# Swapping side chains in a nanobody against a PqqD family protein

The surface this nanobody covered, on a PqqD family protein from Lachnospiraceae, consisted mainly of one face of a helix and a neighbouring loop. It offered a hydrophobic patch bordered by acidic and polar side chains.

Target sequence: MEIKMTRKGDFVLRQIADEYVLIPYGATAEKMNQVLTLSETAAFIYEQTGDAVSAKEIAKRLGKAYDMPAEEVQEDVNAVLETFRNYGILERV

Starting nanobody: QLQLVESGGGLVQAGGSMRLSCAASRNVANFIVGWHRQAPGKQRELVAKILIDDTDYADSVKGRFTISRDNTKNTVYLQMNSLKVEDTAVYYCAAYDPLTGDTYWGQGTQVTVSS

Residues are numbered sequentially along each chain, without an antibody numbering scheme. Nothing was tested at the bench: all structures and effects on binding were computed.

The nanobody began with all three binding loops on the target. Asn30 in CDR1 and Lys49, Leu51 and Ile52 in CDR2 lay along the target's helix, between Glu75 and Tyr87. In CDR3, Pro98 also met the helix, Leu99 reached between helix and loop, and Thr100 rested against target Thr37. Each round made one or more swaps in the current lead, the best nanobody up to that point.

## Round 1: Asn30Pro

Asn30 touched target Thr83 and Tyr87 and hydrogen-bonded to Asn86. Proline was predicted to diminish binding sharply, and the variant could not be placed reliably. Proline lacks the side-chain amide and constrains the backbone, either of which may have unsettled CDR1.

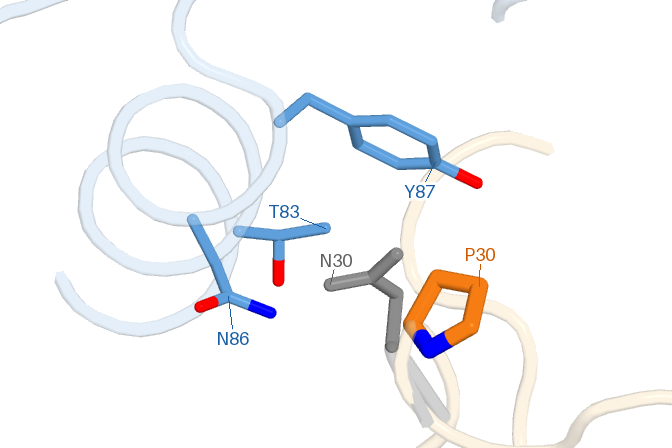
Asn30Pro overlaid on the earlier pose, with the old side chain gray, the new one orange and target Thr83, Asn86 and Tyr87 blue. Here and below, any dashes link polar atoms that lie close in one sampled model; the discussion ignores those that don't recur across predictions.

## Round 2: Leu51Tyr, Pro98Leu and Leu99Asp

Leu51 touched target Ala79, and Pro98 covered Ala79 and Val80. Leu99 nestled among target Leu38, Val80, Thr83, Phe84 and Tyr87, its backbone hydrogen-bonding to Ser39. The modelled interface deteriorated severely, leaving no dependable pose. Burying aspartate's charge among hydrophobic residues was a plausible cause, though no swap was isolated.

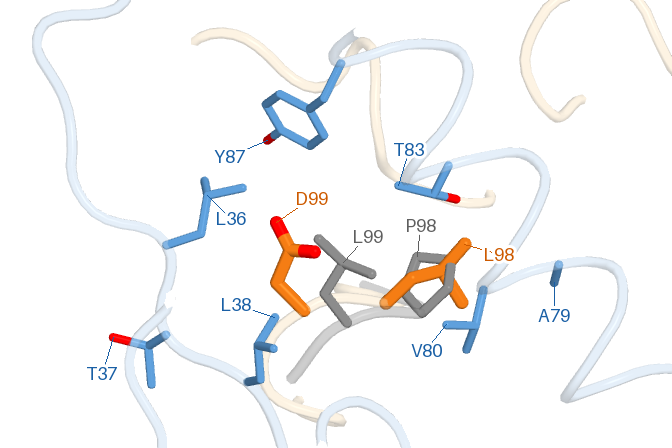
Leu99Asp and Pro98Leu on the earlier pose, near target Leu38, Ala79, Val80 and Tyr87.

## Round 3: Thr103Ser

Thr103, in CDR3, had no lasting contact with the target. Serine was predicted to boost binding, and this variant became the current lead. Ser103 made no steady contact either, so the contacts did not explain the gain.

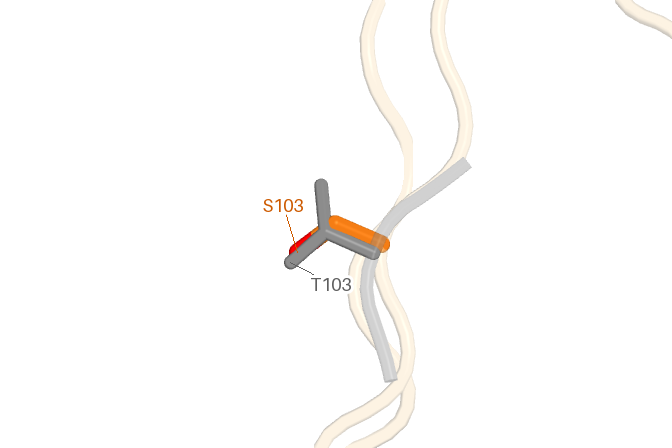
Thr103Ser, with no target residue near enough to draw.

## Round 4: Ile52Tyr and Gly101Ser

Ile52 leaned on target Glu82 and Asn86, while Gly101 in CDR3 had no regular partner. Together the swaps greatly diminished predicted binding, and no trustworthy pose emerged. A bulky ring or the loss of glycine's flexibility could have been responsible.

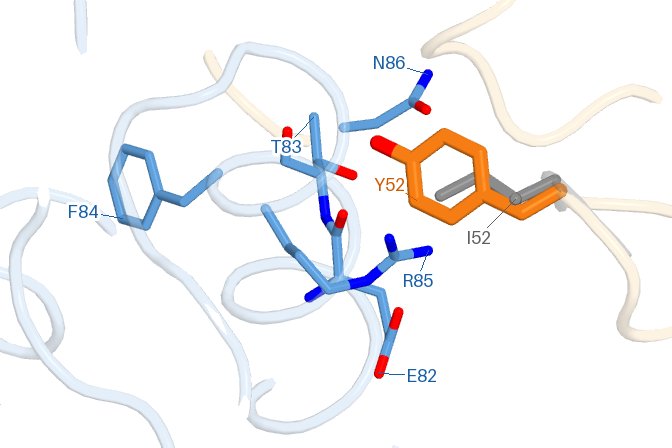
Ile52Tyr on the earlier pose, beside target Glu82, Thr83 and Asn86.

## Round 5: Asn30Thr

In the current lead, Asn30 hydrogen-bonded to target Asn86 and touched Tyr87. With threonine, the modelled interface deteriorated badly and the nanobody's placement became uncertain. Threonine is polar too, but branches near the backbone, suggesting that shape mattered here.

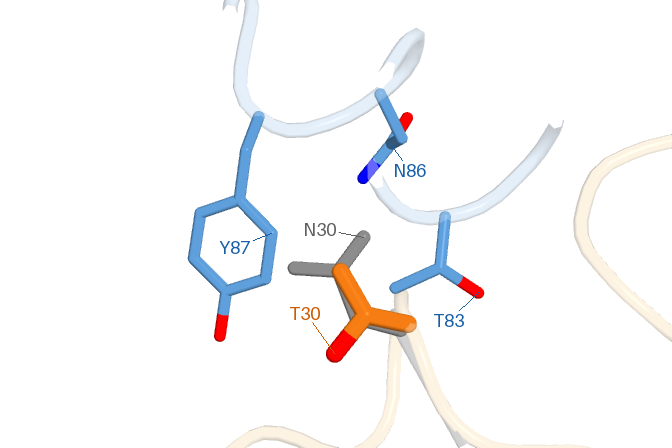
Asn30Thr with target Thr83, Asn86 and Tyr87.

## Round 6: Leu51Ser

Leu51 sat against target Ala79. Serine was predicted to diminish binding greatly, and no reliable contacts could be assigned. A small polar side chain probably made a poor cover for alanine's methyl group.

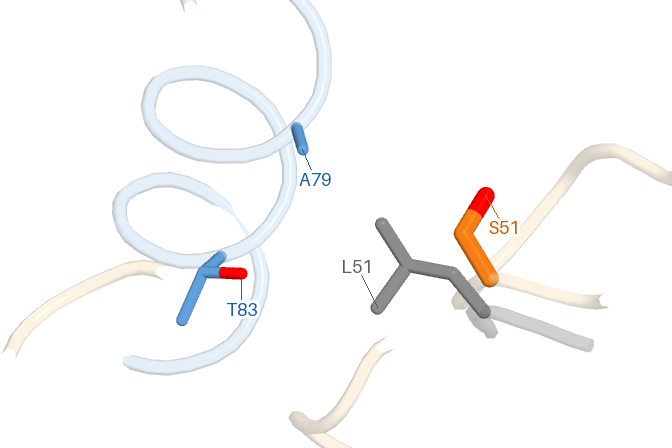
Leu51Ser beside target Ala79 and Thr83.

## Round 7: Leu51Phe, Ile52Asp and Asp56Ser

Within CDR2, Leu51 met target Ala79, Ile52 met target Glu82 and Asn86, and Asp56 lay near the target's similarly charged Glu75. Predicted binding was essentially unchanged, so the current lead stayed.

Phe51 reached target Glu82 as well as Ala79, and Ser56 had no steady contact. Asp52 hydrogen-bonded to target Asn86 but brought a negative charge close to Glu82. Gains and losses may have cancelled.

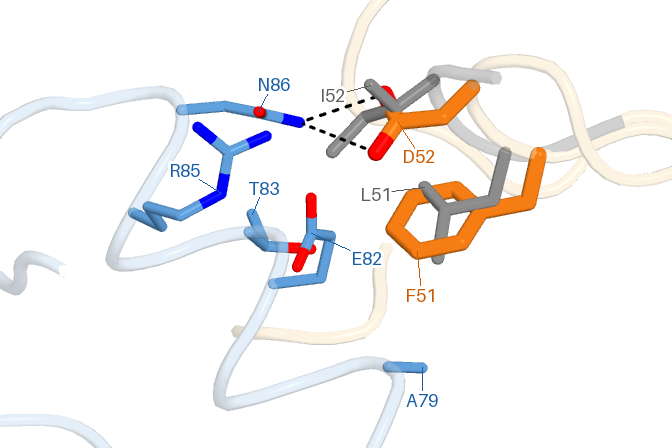
Ile52Asp and Leu51Phe with target Ala79, Glu82 and Asn86.

## Round 8: Pro98Tyr

Pro98 rested on target Ala79 and Val80. Tyrosine made the modelled interface deteriorate drastically, with no settled pose. Proline's compact ring may have both fitted the helix surface and held CDR3 in shape.

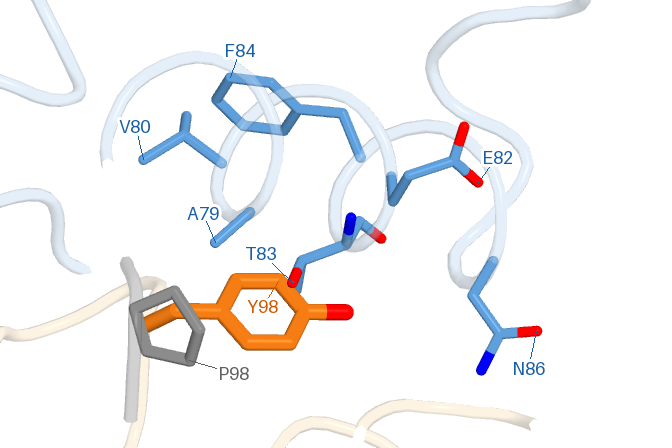
Pro98Tyr on the earlier pose, near target Ala79, Val80 and Thr83.

## Round 9: Val28Thr, Leu51Phe and Gly101Ser

Leu51 touched target Ala79, whereas Val28 in CDR1 and Gly101 had no consistent partners. The modelled interface improved, and all three swaps were carried forward.

Phe51 again spanned target Ala79 and Glu82, Ser101 grazed target Ser39, and Thr28 made no lasting contact. The ring's broader coverage may have helped, but its share could not be separated from the others.

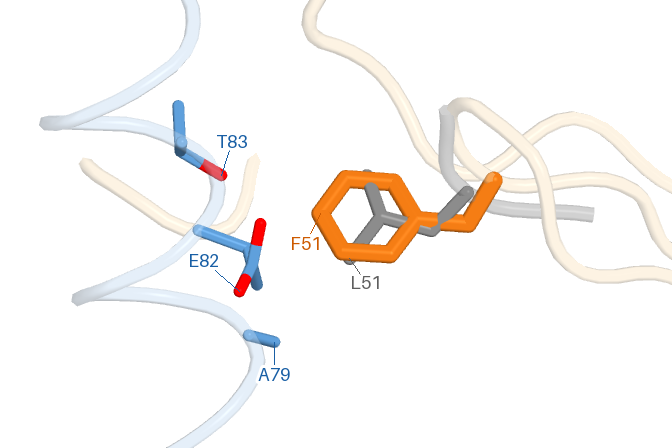
Leu51Phe with target Ala79, Glu82 and Thr83.

## Round 10: Asn30Gln, Ile52Gln and Leu99Lys

Asn30 engaged target Asn86 and Tyr87, Ile52 touched target Glu82 and Asn86, and Leu99 filled the pocket between loop and helix. The combination was predicted to diminish binding steeply and gave no credible pose. Lysine's charge probably suited that hydrophobic pocket poorly, although either glutamine could have contributed.

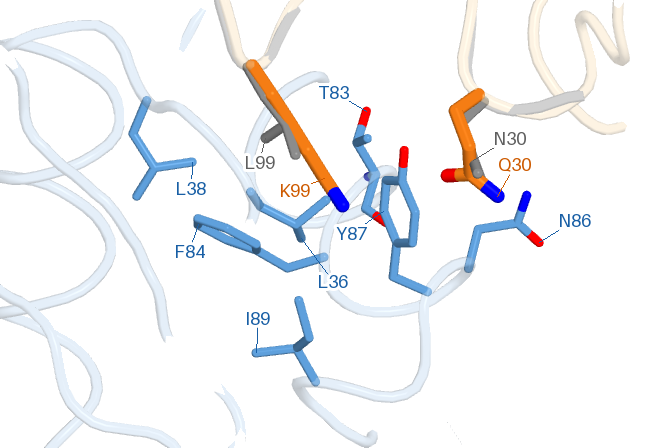
Leu99Lys and Asn30Gln on the earlier pose, near target Leu38, Phe84, Asn86 and Tyr87.

## Round 11: Ile52Tyr

Ile52, still against target Glu82 and Asn86, was now swapped alone. The modelled interface deteriorated markedly. Without a reliable pose, contacts could not explain why this version of the nanobody accommodated tyrosine poorly.

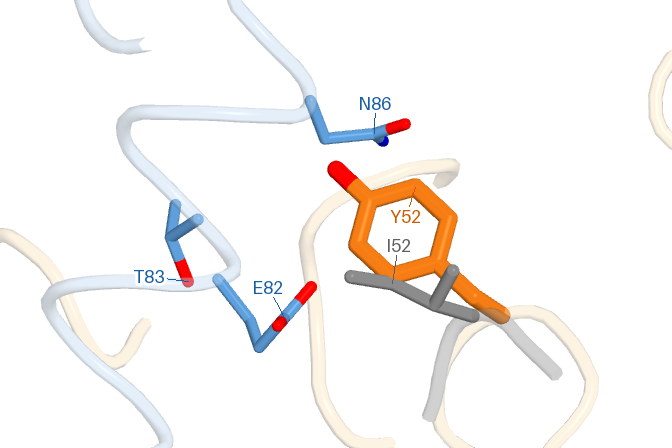
Ile52Tyr on the earlier pose, with target Glu82, Thr83 and Asn86.

## Round 12: Pro98Thr

Pro98 still covered target Ala79 and Val80. Threonine strongly diminished predicted binding and left the pose unresolved. Since a small replacement had now failed as well as a large one, proline's backbone constraint seemed a likelier explanation than size alone.

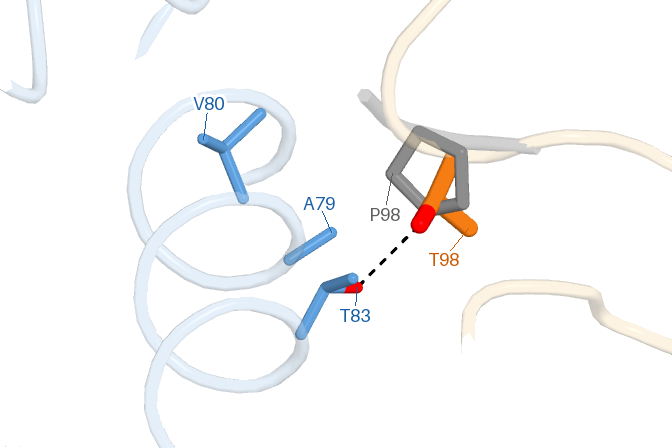
Pro98Thr beside target Ala79, Val80 and Thr83.

## Round 13: Asp54Ser and Asp56Thr

Neither CDR2 aspartate held a steady target contact in the current lead. Replacing both was predicted to boost binding, and the pair was kept.

The new residues had no steady partners either, so direct contacts gave no explanation. Removing negative charge may have eased longer-range repulsion from target Glu75 and Glu82.

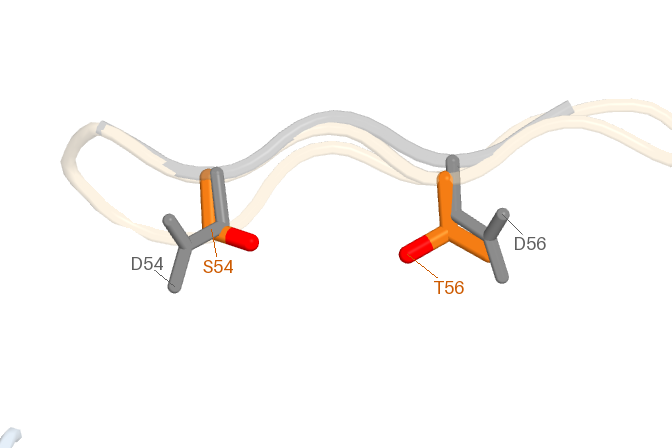
Asp54Ser and Asp56Thr, with no target residue close enough to show.

## Round 14: Asn30Leu, Lys49Asn and Leu99Trp

Asn30 met target Asn86 and Tyr87, Lys49 formed a salt bridge with target Glu75, and Leu99 touched target Leu38, Thr83, Phe84 and Tyr87. The modelled interface deteriorated heavily, with no convincing placement. Lost polar interactions and an oversized tryptophan were both possible causes.

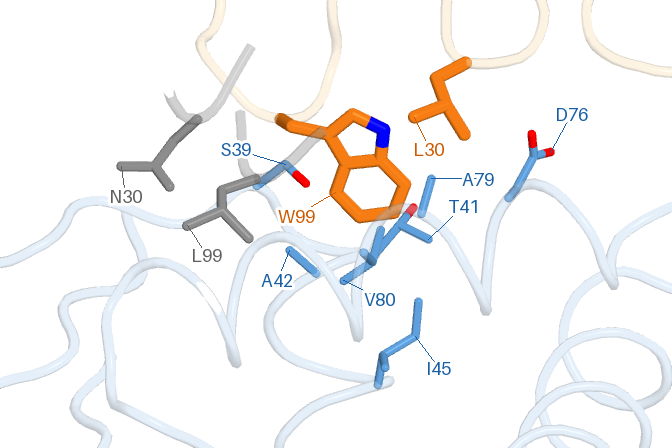
Leu99Trp and Asn30Leu with target Ser39, Ala42, Ala79 and Val80.

## Round 15: Asn30Lys

Asn30 retained its hydrogen bond to target Asn86 and its contact with Tyr87. Lysine was predicted to diminish binding severely, and the pose was uncertain. Taken with proline and threonine, this suggested a site suited to asparagine's particular size and geometry.

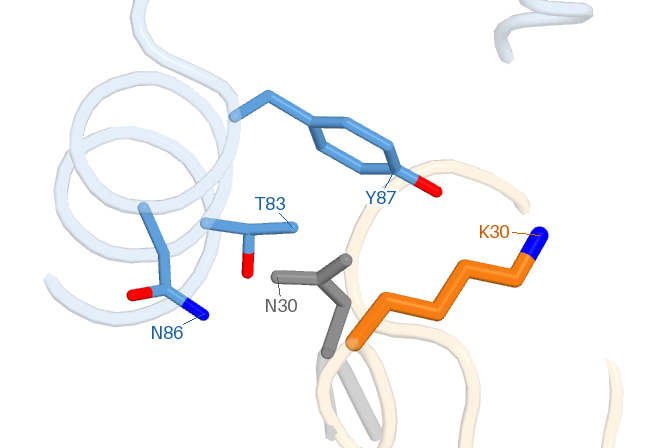
Asn30Lys on the earlier pose, near target Thr83, Asn86 and Tyr87.

## Round 16: Asn30Ala, Phe51His and Leu99Gln

Asn30 contacted target Asn86 and Tyr87, Phe51 covered target Ala79 and Glu82, and Leu99 occupied its pocket. A large deterioration of the modelled interface followed, without a dependable pose. Making hydrophobic side chains more polar may have compounded the loss of asparagine.

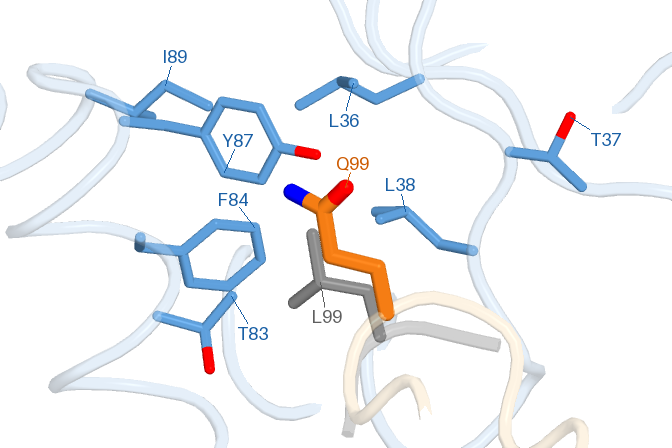
Leu99Gln on the earlier pose, among target Leu38, Thr83, Phe84 and Tyr87.

## Round 17: Lys49Ser, Pro98Ala and Leu99Val

Lys49 paired with target Glu75, Pro98 lay on target Ala79 and Val80, and Leu99 reached target Leu38 and Phe84 within the pocket. Shrinking all three greatly diminished predicted binding, and no clear pose remained. The missing charge, a looser loop or valine's shorter reach could each have mattered.

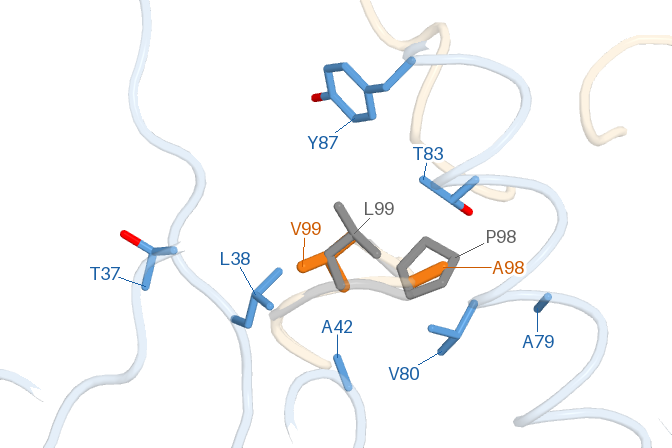
Leu99Val and Pro98Ala on the earlier pose, near target Leu38, Ala79, Val80 and Tyr87.

## Round 18: Ile52Tyr

Ile52 continued to touch target Glu82 and Asn86. This time tyrosine was predicted to boost binding, and it entered the current lead.

Tyr52 kept those partners and added target Thr83, while nanobody Asn30 lost its hydrogen bond to target Asn86. Only Asp54Ser and Asp56Thr distinguished this variant from that of round 11. They may have let CDR2 seat the ring differently, although the contacts did not show how.

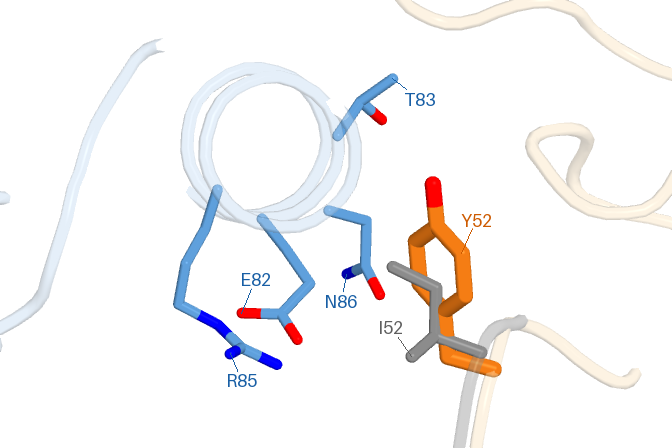
Ile52Tyr with target Glu82, Thr83, Arg85 and Asn86.

## Round 19: Tyr52Arg

Tyr52 lay across target Glu82, Thr83 and Asn86. With arginine, the modelled interface deteriorated sharply, so tyrosine stayed.

Arg52 touched and hydrogen-bonded to target Asn86, and nanobody Asn30 regained its own bond to that residue. However, the contacts with target Glu82 and Thr83 disappeared, and no salt bridge formed. The hydrogen bonds apparently could not make up for the ring's packing.

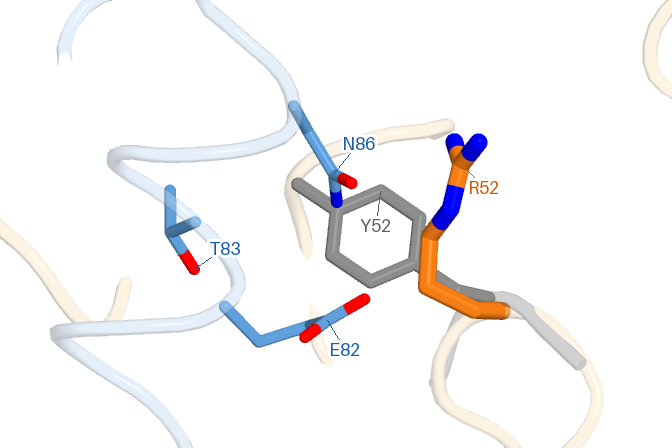
Tyr52Arg beside target Glu82, Thr83 and Asn86.

## The final design

The best design came from round 18 and carried Val28Thr, Leu51Phe, Ile52Tyr, Asp54Ser, Asp56Thr, Gly101Ser and Thr103Ser. Its interface was modelled with confidence and was greatly improved over the starting one.

Final nanobody: QLQLVESGGGLVQAGGSMRLSCAASRNTANFIVGWHRQAPGKQRELVAKIFYDSTTYADSVKGRFTISRDNTKNTVYLQMNSLKVEDTAVYYCAAYDPLTSDSYWGQGTQVTVSS

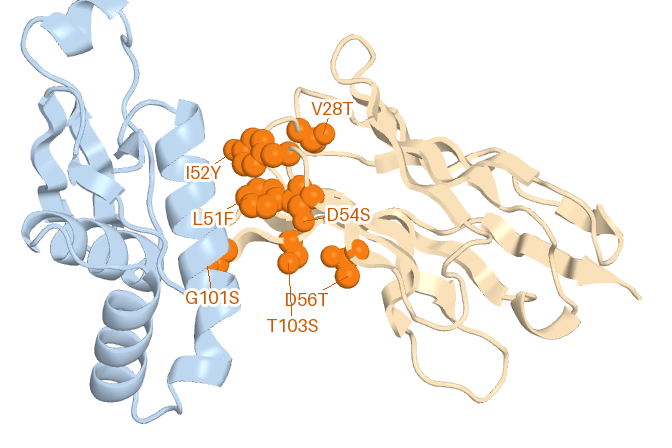
The final complex, with the target pale blue, the nanobody pale orange and the side chains that differ from the start as orange spheres.

## What this target wants from a binder

In CDR3, the predictions favored Pro98 against target Ala79 and Val80, with Leu99 in the pocket formed by target Leu38, Thr83, Phe84 and Tyr87. Leu99's backbone bonded to target Ser39, and Thr100 rested on target Thr37. Every variant replacing Leu99 fared much worse, although each carried other swaps too.

In CDR2, they favored aromatic rings at positions 51 and 52, covering the target's helix from Ala79 to Asn86. Tyr52 helped only after the nearby aspartates had become neutral residues, so a swap rejected in one background may deserve another try. Lys49 kept its salt bridge to target Glu75, but was never changed alone. In CDR1, asparagine remained preferred at position 30, beside target Tyr87, even though its hydrogen bond appeared dispensable.

The predictions argued against replacing Asn30 or Pro98, shrinking position 51 to serine, trading the ring at 52 for arginine and, less directly, putting charged or polar side chains at 99.